Interviewer: Which surface does this nanobody cover? The target is a bacterial SMI1/KNR4 family protein: MNKVELKQLLISSGVPKDLFSLDGGLPNESLCLNNADGIWEVYYSERGMKSQLQKFTSEEEACNYFYKNVLELLS

The starting nanobody is: DVQLVESGGGLVQPGGSLRLSCAASGFTFSDYALGWFRQAPGKEREFIGAITAKRGLTFYAVSEKGRFTISRDNSKNTLYLQMNSLRPEDTAVYYCAAGRFVHGKPEGYYYWGQGTLVTVSS

Predicted structure:
């Protein structure tokens, strides 16, 4: 899936908007998706730091990974 | 029979603290994500926060600026909400809920308590 599809899926699944960011940054206690110079990053943001950082060259792989981890984190 | 029963509500002065409890029965408590919601008169039901089953991770509505803490005790089948620095705008009926995932909307939860009233007033 792409980023637009991921956002729609998170909203339709009722994931609280405060629990994720699709625009990177260092929000409190959130799973984050970012693109930095063509590299897609997925990480958990806590206490101003990235943790469990994973990098992808594919938007599709990053978004699929992101959604899988949202479900694992939220169960 | 599945049951969630909130307790600990009551009248409290502004700036005070209150701990709500949610006692669960009729299902395997440790398998469920749990949430707290509240509803003030004339308002929609508002998400407060939730806690996951597998890792005990807590998630809070952005509007909650560190005043509330959610915890669970699987040995007692009980969910807790610690509320500090209470304000009159916290006056509401407080509900606990159980579902498969942490969820910001009421539709994501299978089981609901009947609610406990919290009144914050001088």

Designer: It covers a patch formed by two stretches of the target. One includes the loop residues G14 and P16 and the helical residues D18 and L19. The other is the last helix, with L71, L73 and L74, followed by the terminal S75. The binder meets them mainly through its CDR2 and CDR3 loops. Numbering runs sequentially along each chain, without an antibody scheme. All structures and effects here are computed predictions, not measurements.

Interviewer: Would one expect the binder mutant G104->T to bind less well than the start?

Designer: No, far better binding is predicted. In CDR3, the glycine only grazes target P16. Threonine packs against target G14 and P16, forms a backbone-to-backbone hydrogen bond with G14, and also bonds to that backbone through its hydroxyl. Binder F59 and V102 gain contact with P16 too, which suggests that the target loop is held more snugly. This mutant becomes the working design.

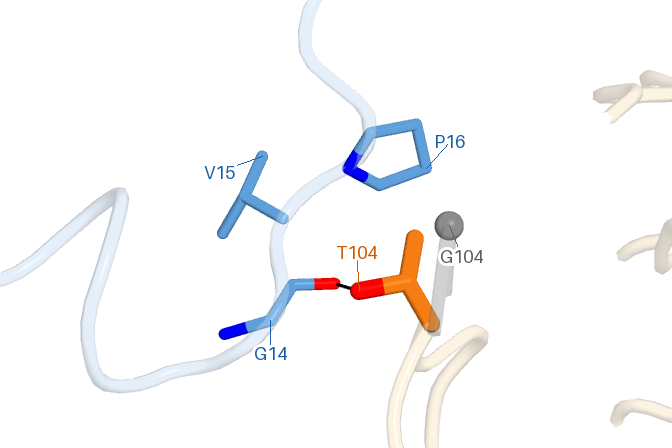
G104->T beside target G14, V15 and P16, with the old side chain gray, the new one orange and target residues blue. The close-ups each come from a single predicted structure, whose polar contacts are dashed; the text follows the consensus of the predictions, so the two can differ.

Interviewer: True or false: F101->Y strengthens binding.

Designer: True, predicted binding improves. Either ring at this CDR3 position lies against target L71, L74 and S75, so the added hydroxyl has no evident new partner. Nearby, binder H103 gains packing against target S13 and G14, and the benefit may come from a small adjustment of the loop. The tyrosine is carried forward.

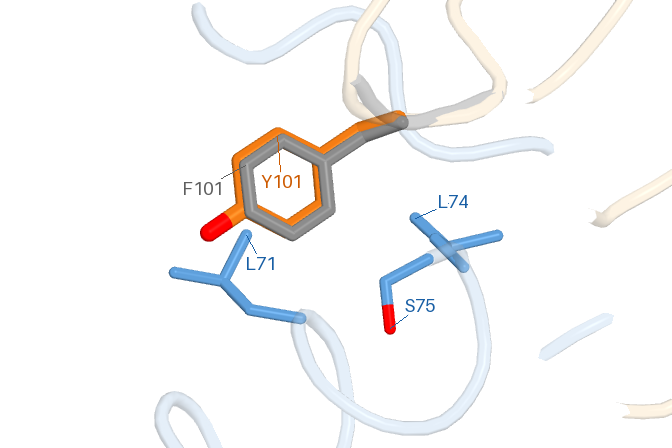
F101->Y with target L71, L74 and S75.

Interviewer: For V102->G, in which direction does binding move, if at all?

Designer: Downward, in the prediction. This CDR3 valine touches target P16 and L74, bridging both halves of the patch. Glycine keeps the backbone hydrogen bond with L74 but gives up that packing, which probably explains the decline. Binder H103 also loses its packing against target S13, and new contacts from binder L57 and K105 do not compensate. Valine stays.

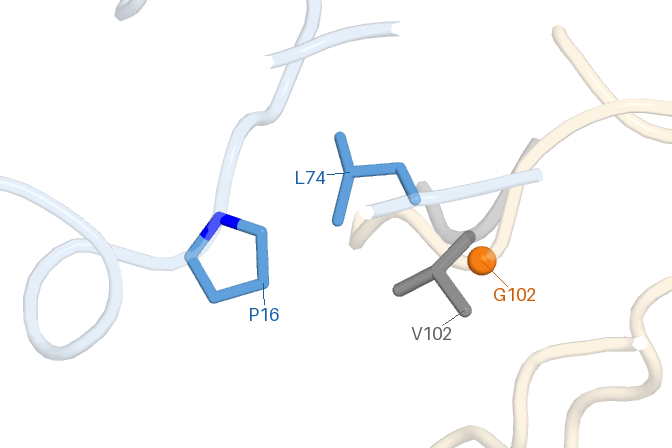
V102->G with target P16 and L74.

Interviewer: How would you rate V102->I?

Designer: Very harmful to binding, as modelled. Isoleucine keeps the packing against target P16 and L74 and the backbone bond to L74, so the contacts do not explain the drop. Its extra carbon may be hard to accommodate. The working design is unchanged.

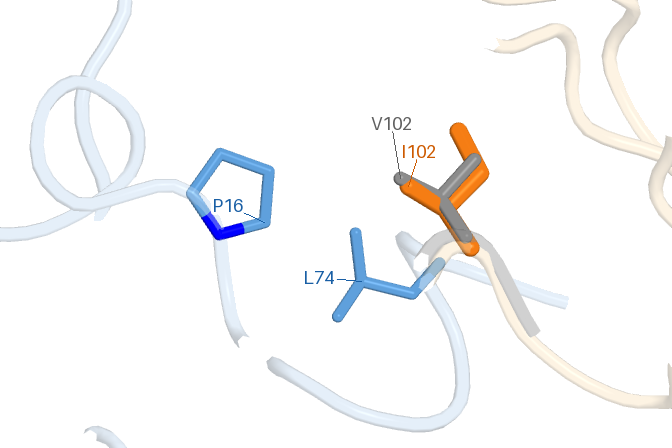
V102->I beside target P16 and L74.

Interviewer: Describe the binding consequence of F59->W.

Designer: Decline, by prediction. In CDR2, phenylalanine rests on the hydrophobic target residues P16, L19 and L74, and so does tryptophan. Elsewhere, binder K105 gains contacts with target S12 and G14, but binder A53 loses its backbone bond to target S75, and binder H103 its packing against target S13 and G14. The larger ring seems to disturb how both loops sit, so phenylalanine remains.

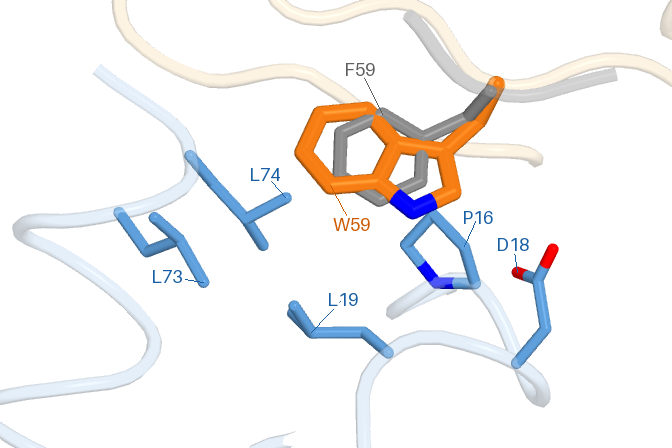
F59->W among target P16, D18, L19, L73 and L74.

Interviewer: Would one expect T52->L to bind less well than the working design?

Designer: Yes, much weaker binding is predicted. The CDR2 threonine sits against target L74, whereas the leucine mutant cannot be placed reliably on the target. Leucine might seem a natural partner for another leucine, but it is longer than threonine and lacks the hydroxyl, and either difference could matter. It is not kept.

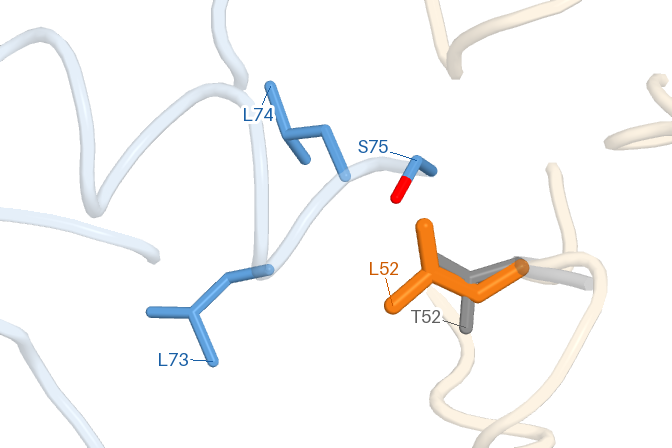
T52->L laid onto the working design's pose, near target L73, L74 and S75.

Interviewer: True or false: L57->I strengthens binding.

Designer: False; computed binding gets weaker. Both side chains only brush target L73 from CDR2, so the contacts offer no explanation. Moving the branch point next to the backbone might alter the loop's preferred shape. Leucine is retained.

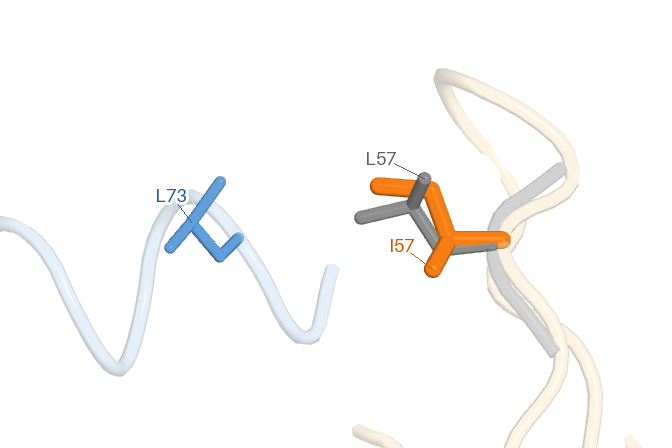
L57->I next to target L73.

Interviewer: Which way, if any, does T52->W move binding?

Designer: Sharply downward, according to the prediction. Threonine's contact with target L74 gives way to a complex too uncertain to interpret. Tryptophan, like leucine, is larger and has no hydroxyl, which fits a need for something compact and perhaps polar here. Threonine stays.

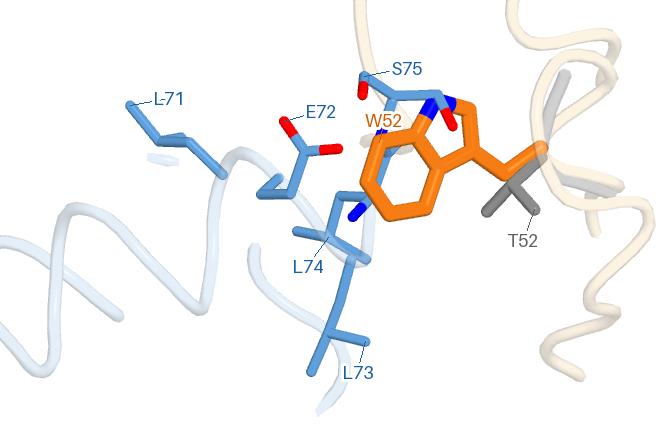
T52->W laid onto the working design's pose, with target L71 through S75.

Interviewer: Rate H103->S as a change to binding.

Designer: Beneficial, on the predicted evidence. The CDR3 histidine hydrogen bonds to the backbone of target S13 and packs against S13 and G14. Serine keeps the bond without the packing, while binder K105 now settles against target S12 and G14. A small polar side chain may satisfy the backbone while letting its neighbours approach. Serine joins Y101 and T104 in the working design.

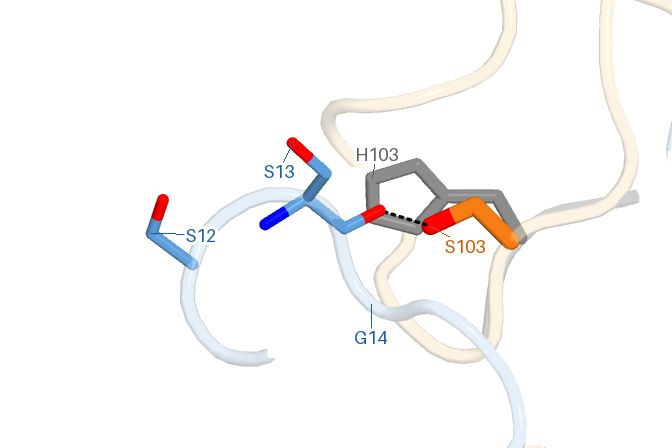
H103->S with target S12, S13 and G14.

Interviewer: What follows for binding from T104->A?

Designer: Weakening, as computed. Alanine preserves the backbone-to-backbone bond and the packing with target G14, but loses the hydroxyl's bond to G14 and the contact with target P16. Threonine probably contributes through both its polar and nonpolar parts, although this mutant does not separate them. It remains in place.

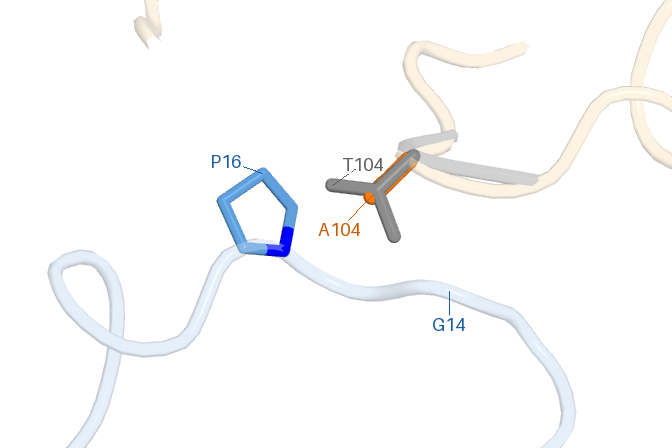
T104->A with target G14 and P16.

Interviewer: Is the S103->G mutant expected to bind less well than the working design?

Designer: Yes, its predicted binding is weaker. Serine's hydrogen bond to the target S13 backbone disappears, glycine hardly reaches target G14, and binder K105 loses contact with target S12. Smallness alone therefore seems insufficient: the hydrogen bond probably matters, and glycine may also loosen the loop. Serine is kept.

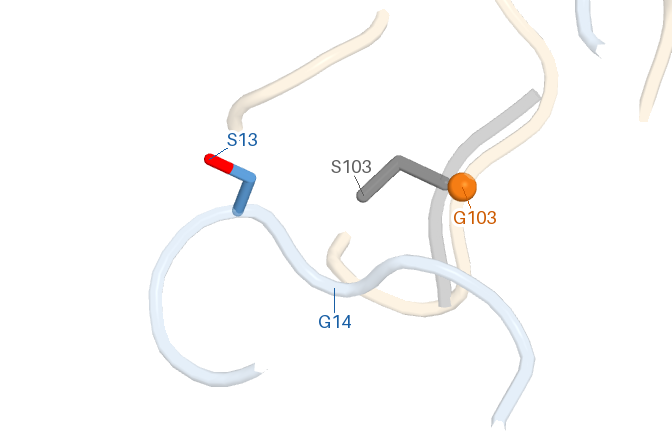
S103->G beside target S13 and G14.

Interviewer: True or false: Y101->K strengthens binding.

Designer: False; predicted binding is far weaker. Tyrosine covers target L71, L74 and S75, while lysine reaches only the leucines. A flexible, charged chain is probably a poor replacement for a broad ring on this largely hydrophobic surface. The working design keeps tyrosine.

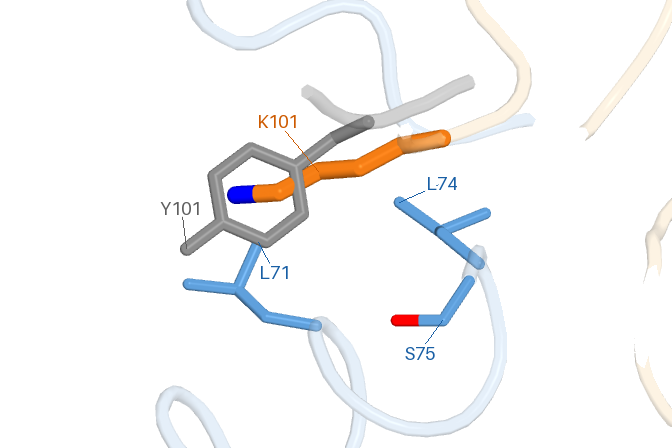
Y101->K with target L71, L74 and S75.

Interviewer: For V102->W, what is the direction of any change?

Designer: Steeply downward for modelled binding. Valine fits against target P16 and L74 and bonds to the L74 backbone, but with tryptophan no dependable bound arrangement emerges. Taken with glycine and isoleucine, this suggests a space that needs filling yet has little room beyond valine, which stays.

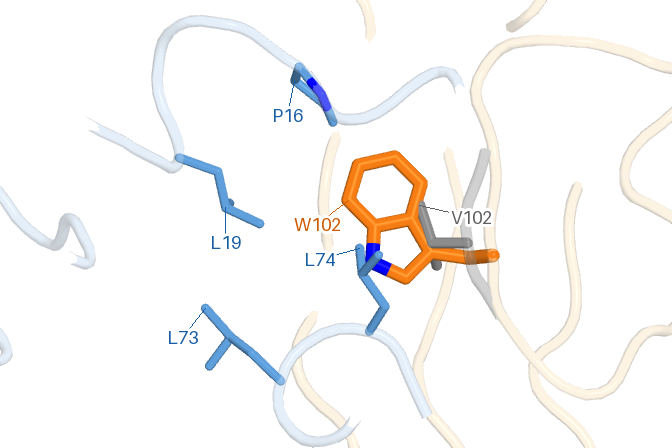
V102->W among target P16, L19, L73 and L74.

Interviewer: How do you rate A53->E?

Designer: Strongly harmful to predicted binding. The CDR2 alanine makes a backbone-to-backbone hydrogen bond with target S75. Glutamate finds no lasting contact, the binder shifts on the target, and binder K105 parts from target S12. Added bulk could be responsible, as could negative charge near the end of the target chain. The substitution is dropped.

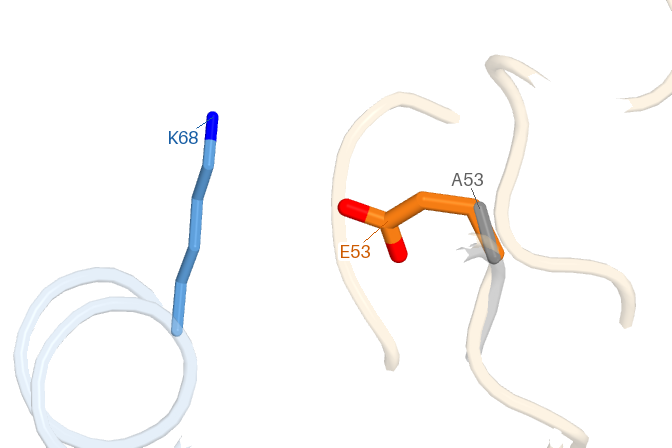
A53->E near target K68, with the old binder laid onto the new pose.

Interviewer: Give a verdict on the effect of K54->L on binding.

Designer: Decline, and a large one is predicted. This CDR2 lysine forms a salt bridge with target E72, packs against target S75 and bonds to its backbone. The leucine mutant has no trustworthy placement. Leucine cannot pair with a carboxylate, so loss of the salt bridge is a plausible cause. Lysine remains.

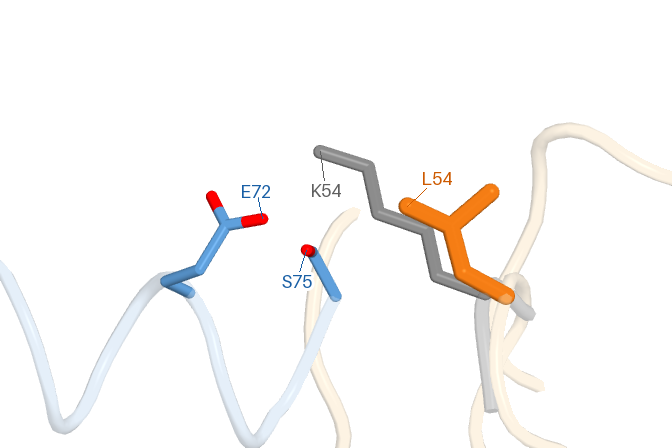
K54->L laid onto the working design's pose, with target E72 and S75.

Interviewer: With S103 now in the binder, would one expect V102->I to bind less well than the working design?

Designer: Yes, weaker binding is predicted, though the penalty is smaller than it is alongside histidine. Isoleucine again reproduces valine's packing against target P16 and L74 and its backbone bond, leaving the loss unexplained by contacts. The neighbouring residue seems to affect the cost, but valine is preferred in both settings and is kept.

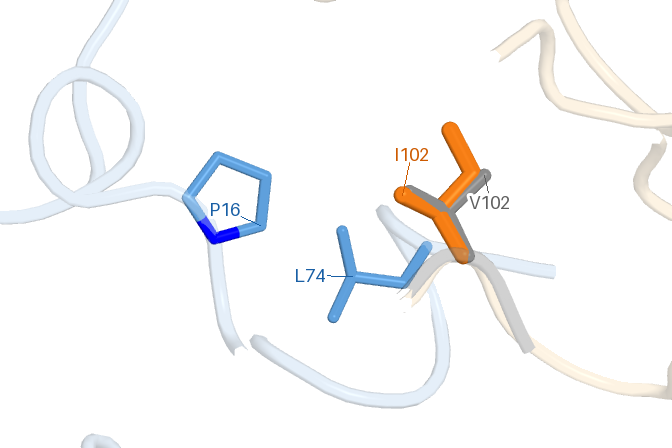
V102->I with target P16 and L74.

Interviewer: True or false: T52->I strengthens binding.

Designer: False; computed binding is far weaker. Threonine rests against target L74, while the isoleucine mutant's position on the target is uncertain. Isoleucine shares threonine's branching next to the backbone, so that feature alone seems insufficient. Size and the hydroxyl both remain possible reasons, and threonine stays.

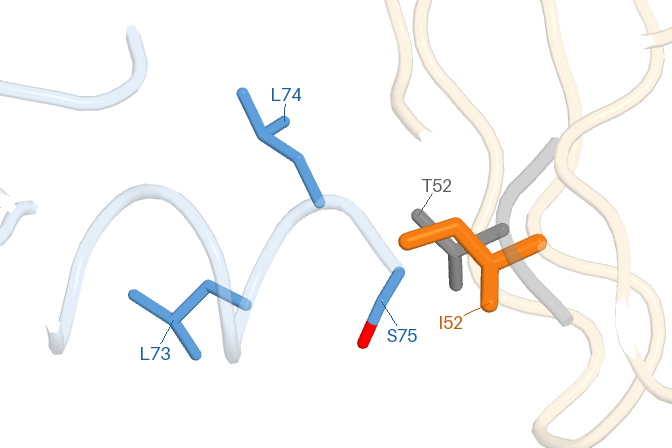
T52->I laid onto the working design's pose, beside target L73, L74 and S75.

Interviewer: Which design ranks best overall?

Designer: The one carrying F101->Y/H103->S/G104->T. It is predicted to bind far better than the start, with a confidently modelled interface. Its sequence is: DVQLVESGGGLVQPGGSLRLSCAASGFTFSDYALGWFRQAPGKEREFIGAITAKRGLTFYAVSEKGRFTISRDNSKNTLYLQMNSLRPEDTAVYYCAAGRYVSTKPEGYYYWGQGTLVTVSS

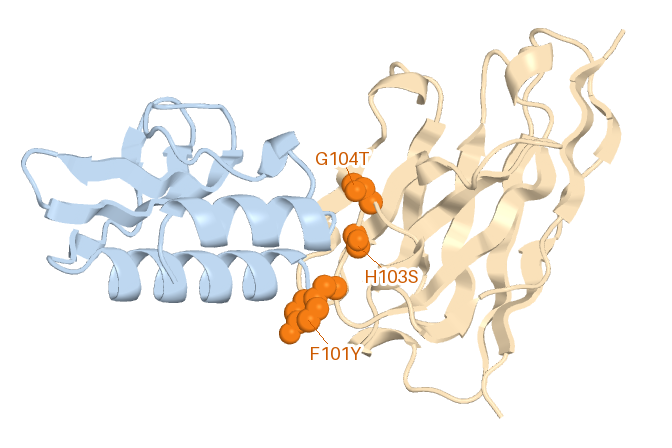
The whole final complex, with the target pale blue, the binder pale orange and the side chains from F101->Y/H103->S/G104->T as orange spheres.

Interviewer: What does this target want from a binder?

Designer: The predictions favor closely fitted hydrophobic packing, edged with hydrogen bonds to the target backbone. Binder F59 and V102 both span target P16 and L74, and an aromatic ring at binder position 101, preferably tyrosine, covers the end of the last helix. Small hydroxyl-bearing residues, binder S103 and T104, suit the backbone of target S13 and G14, with binder K105 packing alongside. In CDR2, the favored arrangement is a compact T52 against target L74, A53 and K54 bonding to the backbone of target S75, and that lysine's positive charge paired with target E72.

On the binder, the predictions argue against extra bulk at 52, 59 or 102, isoleucine at 57, glutamate at 53, lysine at 101 and leucine at 54. They also disfavor trimming 102, 103 or 104 so far that the side chain no longer reaches its partner on the target.